# Fitting a nanobody to a peptidylprolyl isomerase

The surface this nanobody covers is a hydrophobic pocket on a peptidylprolyl isomerase, an enzyme that speeds the cis–trans interconversion of peptide bonds preceding proline. Aromatic side chains from strands and helices line the pocket, and loops and several charged residues form its rim. All structures and binding outcomes described here come from computation, and none has been measured.

Target sequence: MGVTKETITPGNGTNYPKPGDTVTMHYTGTLENGKKFDSSRDRNEYFVTKIGVGKVIKGWDEGVPQMSLGERAKLTITPDYGYGAAGVGNGLIPGNATLIFDVELIKIN

Starting nanobody: QVQLVESGGGLAQAGGSLRLSCAASGRSISTYNMAWFRQPPGKEREFVAAGSWILGSEYYADSVKGRFTISRDNAKNTVYLQMNSLKPEDTAVYYCAAASILSDAEEDNIQYWGQGTQVTVSS

In silico complex, binder last:
Amino acid sequence: MGVTKETITPGNGTNYPKPGDTVTMHYTGTLENGKKFDSSRDRNEYFVTKIGVGKVIKGWDEGVPQMSLGERAKLTITPDYGYGAAGVGNGLIPGNATLIFDVELIKIN
Amino acid sequence: QVQLVESGGGLAQAGGSLRLSCAASGRSISTYNMAWFRQPPGKEREFVAAGSWILGSEYYADSVKGRFTISRDNAKNTVYLQMNSLKPEDTAVYYCAAASILSDAEEDNIQYWGQGTQVTVSS
Repeated sequence: MGVTKETITPGNGTNYPKPGDTVTMHYTGTLENGKKFDSSRDRNEYFVTKIGVGKVIKGWDEGVPQMSLGERAKLTITPDYGYGAAGVGNGLIPGNATLIFDVELIKIN
Repeated sequence: QVQLVESGGGLAQAGGSLRLSCAASGRSISTYNMAWFRQPPGKEREFVAAGSWILGSEYYADSVKGRFTISRDNAKNTVYLQMNSLKPEDTAVYYCAAASILSDAEEDNIQYWGQGTQVTVSS
């Protein structure tokens, strides 16, 4: 609840991020209507963050640890695990938005 | 890939006002949580203000709350810091900063920093 994961491409099924791990990711974020609001792939830059420790939105903190190394997945994130009633980006992500992330786990640590 | 350039710093009297600008290039600021930090003389860099990605409102350090206002103009790709009721302790180099909208604008989450602009407040 809050975040669901649908595997697009399986990972290795054995290496999963743990709280405090540094993950290297690609992502594309869209709204339910398909509008893209952000993508690391468009920047041609990996996104690197600690996971499971409150450094990113809750949907990522709970969803990414369910992915194994090399996995590409769709995360569907309810508003309370995303940006809530307020939204972000001066209307880029409206309030109470469900977020869809196409994510890829490239590296752990 | 994103360049941030601050301007508008300078000398002000206590009780006065200044408006800092941060011009961004390379990418739109609408995909970032934009923030201001400052480094007072001889001290560590400290948080000043950011747009809250969770609360939908701006967030400020207690020392500047009610006096400073962060805003943005997406058409100009520019972020502002309006500084009112300036005090000598506001003297610092002020930095514009950008974090992913996935992250809050804590210092450890900043992806891009500006070069800084000096603000000096005389008594």

Residues are numbered sequentially along each chain, without an antibody numbering scheme. CDR1, CDR2 and CDR3 are the nanobody's binding loops.

In the starting model, CDR3 lies across the pocket, where its Leu102 meets target Tyr27, Phe47, Ile57, Trp60 and Phe101. CDR2 rests against target Ile57 and Tyr83, and CDR1 reaches target Arg43. Each step alters the best design so far and is compared with it. All changes are in the binder.

## Step 1: Tyr112Arg

With Tyr112Arg in CDR3, the design ranks about level with the start. The tyrosine hydrogen-bonds to target Glu45. Arginine could in principle pair with that carboxylate, but it makes no lasting contact with the target. Elsewhere, binder Glu106 gains a salt bridge to target Lys55. The bond to Glu45 seems dispensable, or else its loss is offset. The starting design is retained.

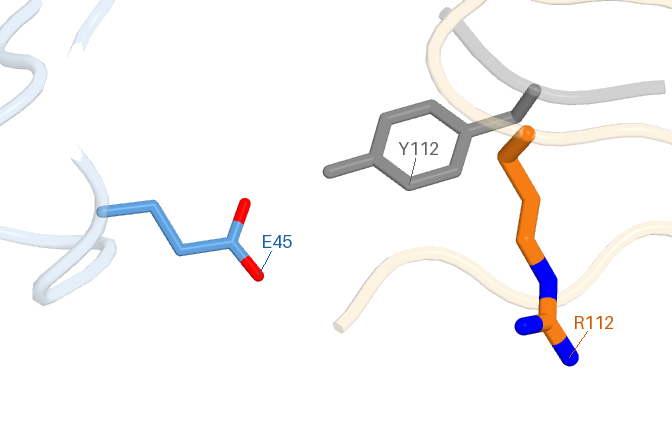
Tyr112Arg beside target Glu45, with the old side chain in gray, the new one in orange and target residues in blue. Throughout, dashed lines are the polar contacts of just the one model drawn; the text goes by what most predictions agree on, which may be fewer bonds.

## Step 2: Leu55Gly/Asp108Lys

The Leu55Gly/Asp108Lys variant is predicted to bind far more weakly. Binder Leu55, in CDR2, only grazes target Ala86, while Asp108, in CDR3, forms a salt bridge with target Lys55. After the changes, the model cannot place the nanobody reliably. Lysine may be repelled where aspartate was attracted, and glycine may loosen CDR2, but their effects cannot be separated. Neither is kept.

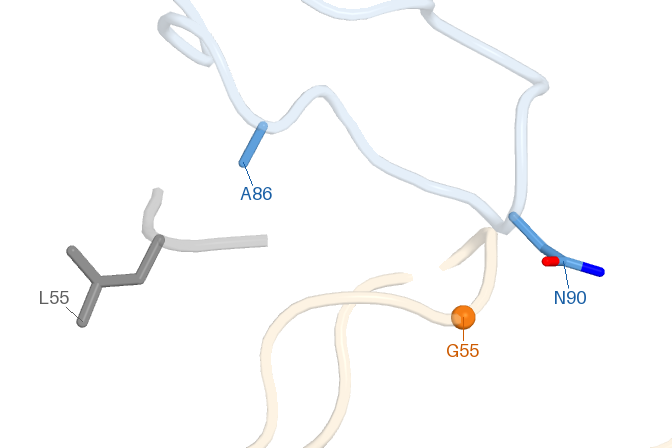
Leu55Gly near target Ala86 and Asn90, with the variant laid onto the earlier design's pose.

## Step 3: Ile101Trp

Ile101Trp ranks far lower. This CDR3 residue hydrogen-bonds through its backbone to target Tyr83, and the variant has no well-defined binding mode. Tryptophan offers the same backbone groups, so the likely difficulty is its side chain: a broad indole may not fit while the main chain stays within reach of Tyr83. Isoleucine stays.

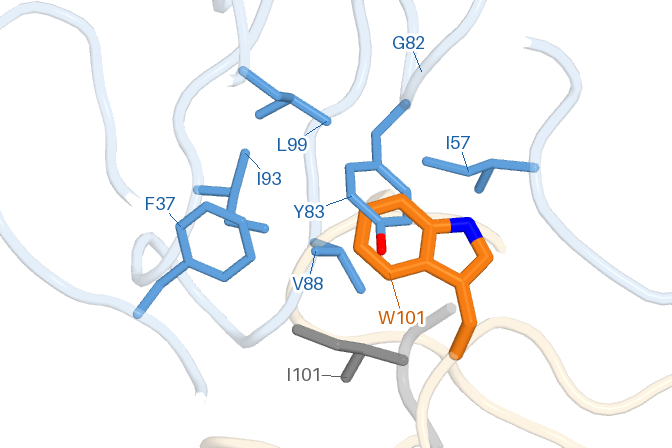
Ile101Trp, laid onto the earlier design's pose, among target Phe37, Ile57, Tyr83, Val88 and neighbouring residues.

## Step 4: Arg27Gln/Trp53Ile

The modelled interface deteriorates with Arg27Gln/Trp53Ile. Binder Arg27, in CDR1, lies against target Arg43 despite their like charges, and Trp53, in CDR2, rests on target Ile57 and Tyr83. The variant's placement is uncertain. Glutamine should relieve the repulsion, so the loss of the large aromatic surface is a plausible cause, although neither change is tested alone. Both are dropped.

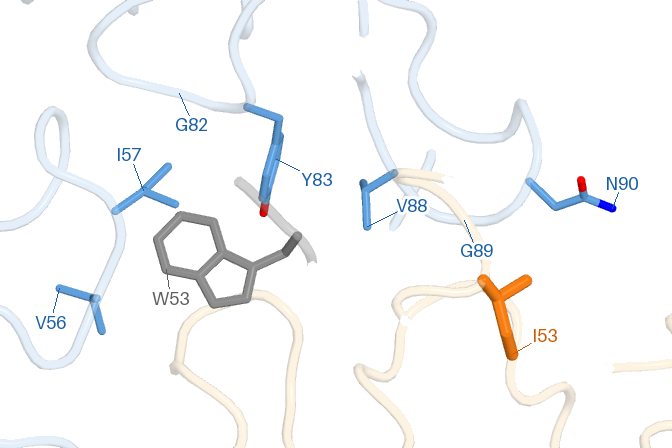
Trp53Ile near target Ile57, Tyr83 and Val88, with the variant laid onto the earlier design's pose.

## Step 5: Leu102Asn

Leu102Asn comes out far behind in the prediction. The CDR3 leucine nestles among target Tyr27, Phe47, Ile57, Trp60 and Phe101, and its backbone hydrogen-bonds to that of Ile57. With asparagine, no convincing complex emerges. The two side chains are similar in shape, which points to polarity: an amide gives up water on burial and probably finds little compensation among these rings. Leucine is retained.

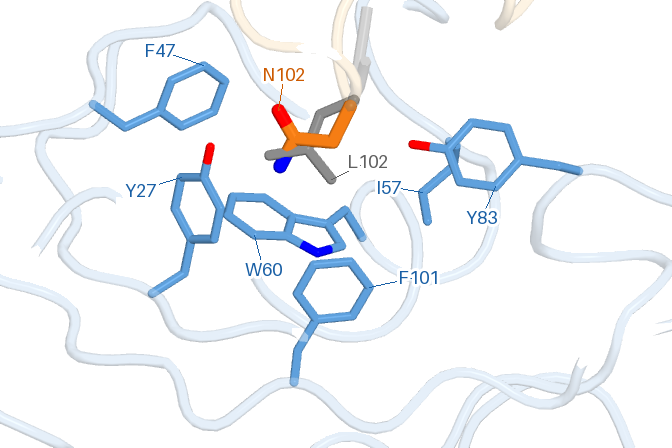
Leu102Asn among target Tyr27, Phe47, Ile57, Trp60, Tyr83 and Phe101.

## Step 6: Trp53Thr/Leu102Ser

Predicted binding is much weaker for Trp53Thr/Leu102Ser. Small hydroxyl-bearing residues replace both the CDR2 ring on target Ile57 and Tyr83 and the CDR3 leucine in the pocket, and the model settles on no clear orientation. Serine would leave the pocket underfilled and polar, in keeping with step 5, but the threonine may also contribute. The pair is discarded.

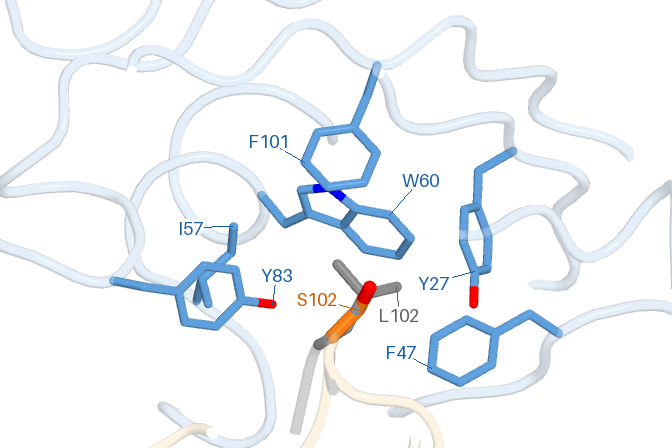
Leu102Ser among target Tyr27, Phe47, Ile57, Trp60, Tyr83 and Phe101.

## Step 7: Asp104Phe

Asp104Phe is predicted to bind more tightly. The CDR3 aspartate only brushes target Gly54 and Lys55, whereas phenylalanine lies against Lys55 and forms a backbone-to-backbone hydrogen bond with it. Elsewhere, binder Ile54 gains contact with target Ile57, Ile101 with target Tyr83, and Glu106 forms a salt bridge to target Lys55.

A lysine has a hydrocarbon stem as well as a charged tip. The ring probably covers that stem and helps seat the loop, leaving the charge available to Glu106. This variant becomes the best design so far.

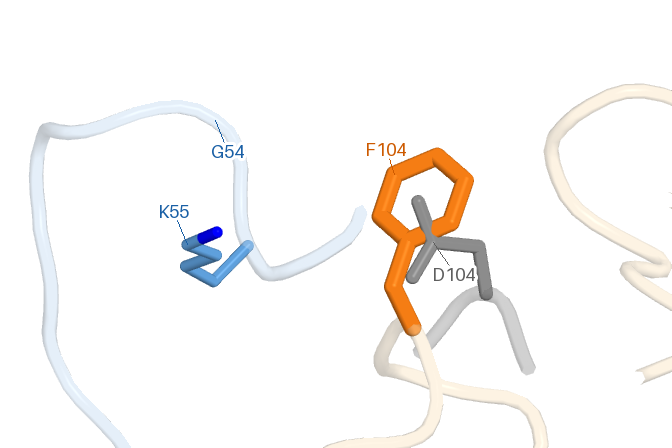
Asp104Phe beside target Gly54 and Lys55.

## Step 8: Ser30Gly/Ile101Thr

With Ser30Gly/Ile101Thr, the design ranks much lower. Ser30, in CDR1, makes only glancing contact with target Val88, Gly89 and Leu92. Ile101 now sits against target Phe37, Tyr83 and Val88 while keeping its backbone bond to Tyr83. The variant cannot be positioned with confidence. Threonine keeps isoleucine's branching but brings a hydroxyl into nonpolar surroundings, a likely cost, though added flexibility from glycine may matter too. Neither change is carried forward.

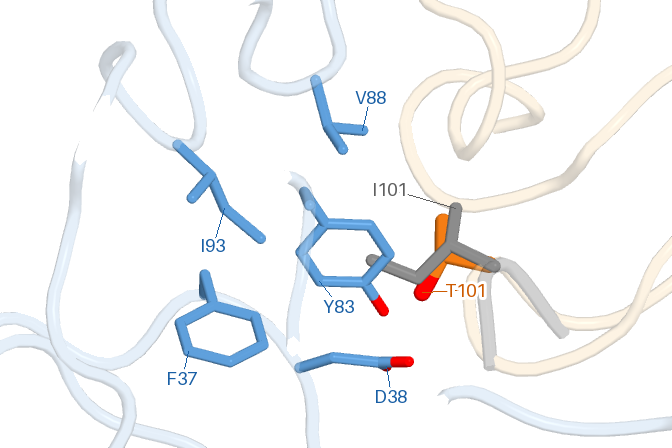
Ile101Thr near target Phe37, Asp38, Tyr83, Val88 and Ile93.

## Step 9: Leu102Trp/Tyr112Lys

The modelled interface deteriorates sharply with Leu102Trp/Tyr112Lys. Before these CDR3 changes, Leu102 fills the pocket and Tyr112 leans on target Arg43; afterwards, there is no dependable binding geometry. Tryptophan may be too large for the pocket, and lysine could be repelled by Arg43. The neutral result for arginine in step 1 makes crowding the likelier explanation, without establishing it. Both changes are set aside.

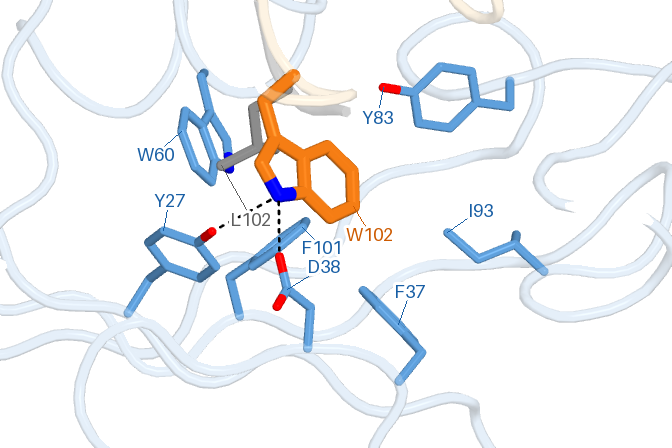
Leu102Trp among target Tyr27, Phe37, Trp60, Tyr83, Phe101 and neighbouring residues.

## Step 10: Ile54Met

Ile54Met comes out behind in the prediction. The CDR2 isoleucine sits on target Ile57 and Tyr83, but methionine holds no persistent contact. A salt bridge gained between binder Asp108 and target Lys55 does not make up the difference. Both side chains are hydrophobic, so the compact, branched shape of isoleucine probably suits this patch better than a flexible chain. Ile54 stays.

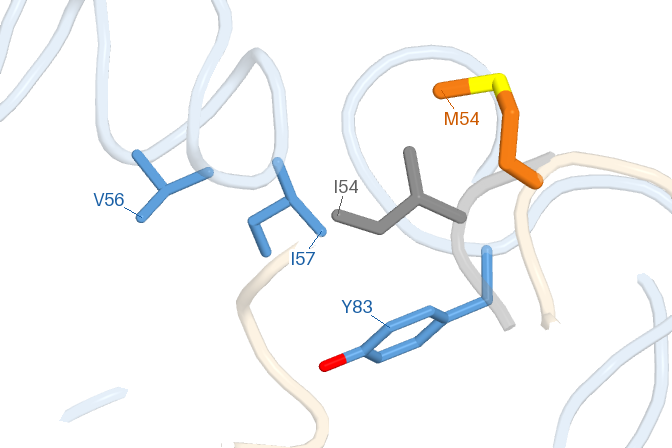
Ile54Met near target Val56, Ile57 and Tyr83.

## Step 11: Phe104Trp

Phe104Trp is predicted to bind far more weakly. Tryptophan preserves this CDR3 position's packing and backbone bond with target Lys55, and even adds a hydrogen bond to the backbone of target Gly54. The contacts do not explain the decline, and they show that an extra hydrogen bond need not mean a better design. Phenylalanine is kept.

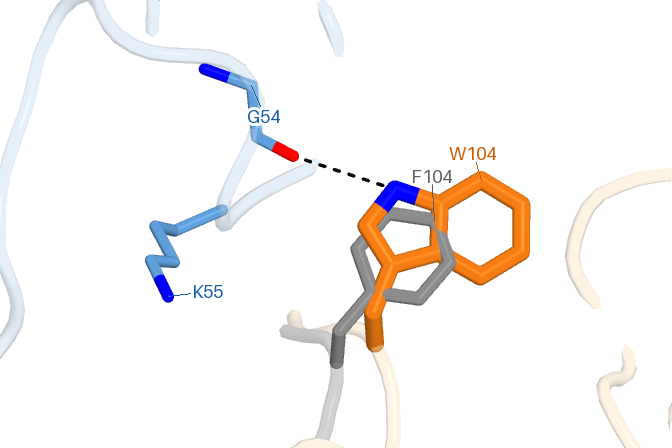
Phe104Trp beside target Gly54 and Lys55.

## Step 12: Gln111Ala

Gln111Ala leaves the ranking essentially unchanged. The CDR3 glutamine skims target Tyr27, Arg43, Glu45 and Phe47, and alanine engages none of them consistently. Meanwhile, binder Asp108 gains a salt bridge with target Lys55, and binder Asn109 comes to rest against the same lysine. The glutamine's light contacts appear to contribute little in this design. The change is not adopted.

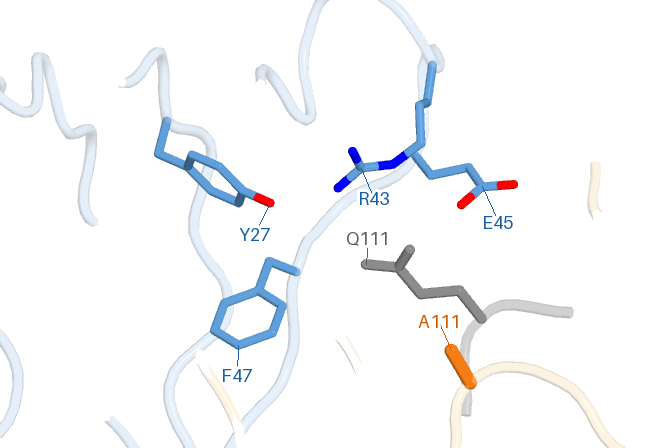
Gln111Ala near target Tyr27, Arg43, Glu45 and Phe47.

## Step 13: Ser30Ile

The modelled interface improves with Ser30Ile. The CDR1 serine sits at the fringe of the target loop bearing Val88, Gly89 and Leu92, whereas isoleucine packs against Leu92. A larger nonpolar side chain can shield that leucine from water, which plausibly extends the hydrophobic interface beyond the pocket. Ile30 joins Phe104 in the best design so far.

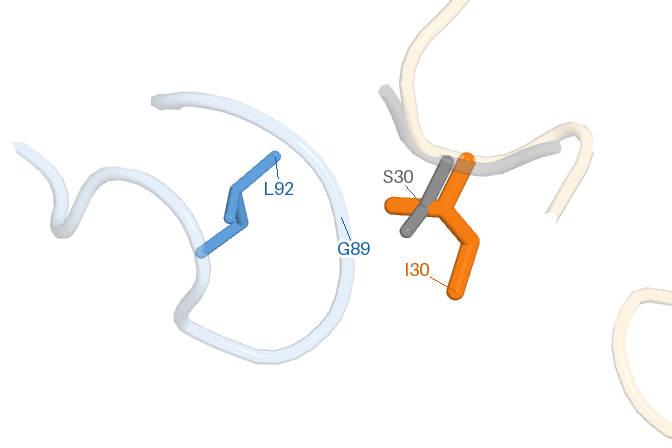
Ser30Ile beside target Gly89 and Leu92.

## Step 14: Asp108Glu

Predicted binding is about the same with Asp108Glu. In the current model, this CDR3 aspartate forms its salt bridge with target Lys50, and glutamate does likewise. Flexible lysines on the rim can probably accommodate a carboxylate at either length. Aspartate remains.

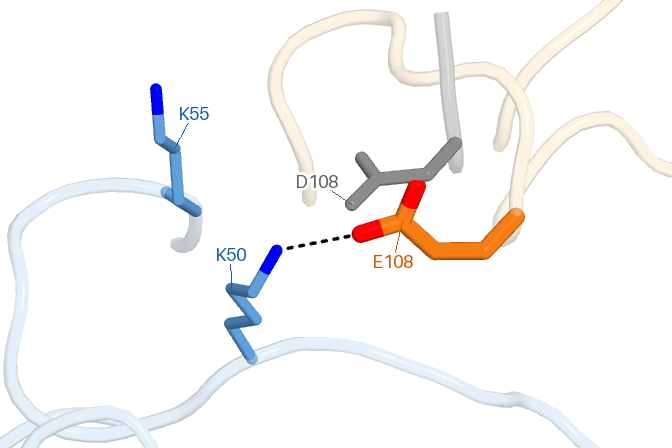
Asp108Glu near target Lys50 and Lys55.

## Step 15: Glu106Asp

Glu106Asp comes out roughly even in the prediction. Either acid at this CDR3 position lies against target Lys55 and forms a salt bridge with it. Shortening the side chain preserves the pairing, which probably accounts for the tie. Glutamate is retained.

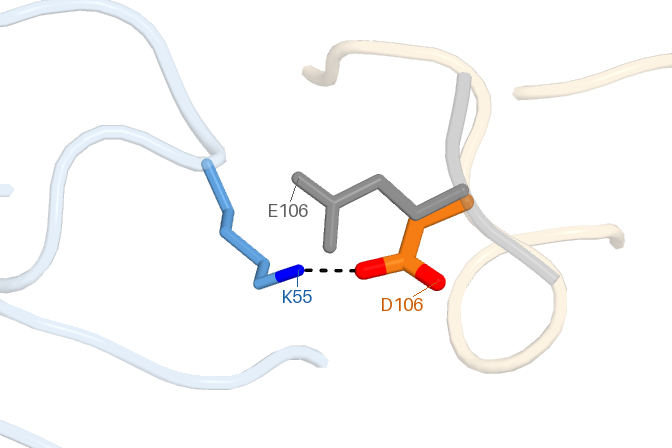
Glu106Asp beside target Lys55.

## Step 16: Trp53Leu/Ile101Arg

The Trp53Leu/Ile101Arg variant ranks far lower. In the best design so far, Trp53 of CDR2 covers target Tyr83, Val88 and Gly89, while Ile101 of CDR3 contacts target Phe37 and Tyr83 and keeps its backbone bond to the latter. The variant yields no trustworthy arrangement. Leucine offers less surface than tryptophan, and arginine brings a long, charged chain into a nonpolar site. Either could be responsible, and neither is kept.

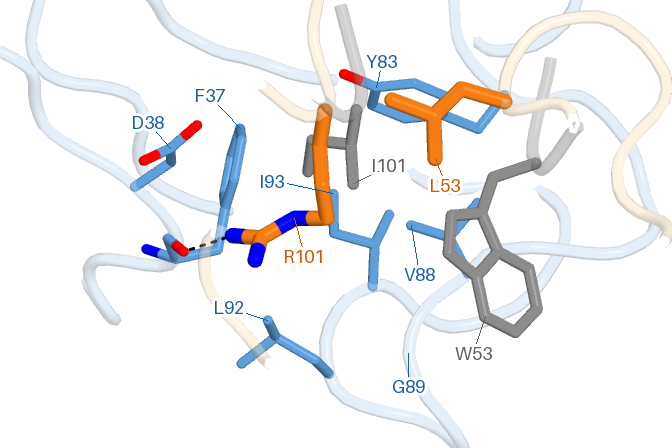
Ile101Arg and Trp53Leu near target Phe37, Tyr83, Val88, Gly89 and neighbouring residues.

## Step 17: Ser100Ala/Tyr112Arg

With Ser100Ala/Tyr112Arg, both in CDR3, the nanobody is predicted to bind more tightly. Alanine rests on target Phe47, as serine did. Tyr112's hydrogen bond to target Glu45 disappears, and arginine finds no stable partner. Binder Leu102 trades its side-chain contacts with target Ile57 and Phe101 for one with Val56, and gains a backbone hydrogen bond to target Tyr83. Binder Gln111 now hydrogen-bonds to target Arg43.

Removing a hydroxyl beside Phe47 may let the loop settle differently. Tyr112Arg alone was neutral in step 1, which hints at a role for alanine, but that comparison used a different background, so the gain belongs to the pair. Both changes are carried forward.

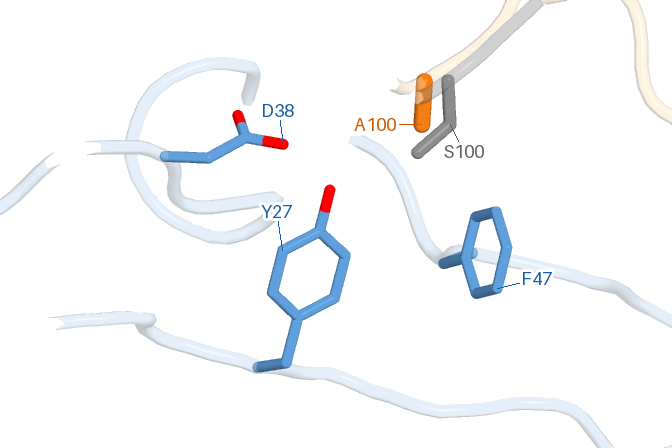
Ser100Ala near target Tyr27, Asp38 and Phe47.

## Step 18: Glu106Asp

In this new background, Glu106Asp again ranks about the same. The CDR3 aspartate keeps the salt bridge to target Lys55 but loses glutamate's packing against it. As in step 15, charge seems to matter more than length. Glu106 stays.

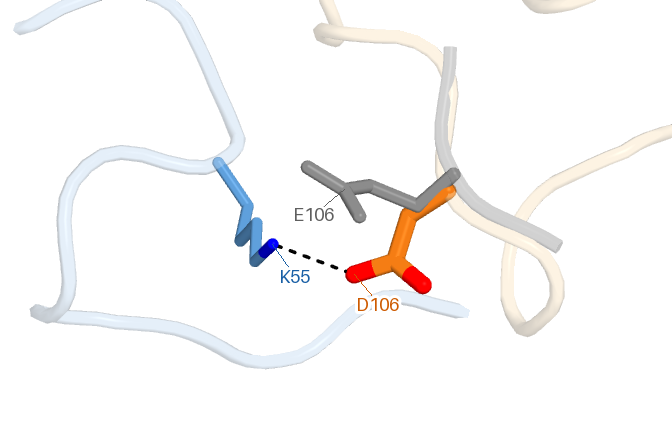
Glu106Asp next to target Lys55.

## The resulting design

The best design overall comes from step 17 and carries Ser30Ile/Ser100Ala/Asp104Phe/Tyr112Arg. It ranks far higher than the start, although its predicted interface is only moderately confident.

Final nanobody: QVQLVESGGGLAQAGGSLRLSCAASGRSIITYNMAWFRQPPGKEREFVAAGSWILGSEYYADSVKGRFTISRDNAKNTVYLQMNSLKPEDTAVYYCAAAAILSFAEEDNIQRWGQGTQVTVSS

In this model, binder Thr31 takes the place of Ile30 against target Leu92, so the contact seen in step 13 may not be the whole reason for that gain. Binder Ser103 joins Ala100 on target Phe47, and framework Gln1 joins Gln111 at target Arg43.

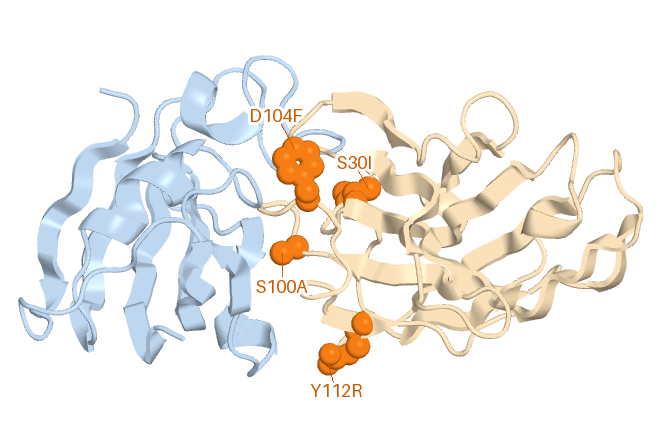
The whole final complex, with the target in pale blue, the binder in pale orange and side chains that differ from the start as orange spheres.

## What this target wants from a binder

The predictions favor a hydrophobic CDR3 core of closely matched size. Leucine at binder position 102 occupies the aromatic pocket, with backbone bonds to target Ile57 and Tyr83, and isoleucine at 101 lies against Tyr83 and Val88. Every variant with a polar or bulkier residue at either position ranks far lower, although only Ile101Trp and Leu102Asn are tested alone.

Around this core, the predictions favor nonpolar cover for the rim: binder Phe104 on target Lys55, Ile54 on target Ile57 and Tyr83, and Ile30 near target Leu92. Alanine at 100, beside target Phe47, is favored in combination with Arg112. Trp53 is worth preserving, though it is only ever replaced alongside another change.

The periphery is more permissive. Either acid serves at binder positions 106 and 108, facing the target's lysines, and positions 111 and 112 each tolerate a substitution. The models argue against polarity in the pocket, tryptophan at 101 or 104, methionine at 54 and, less certainly, a positive charge at 108.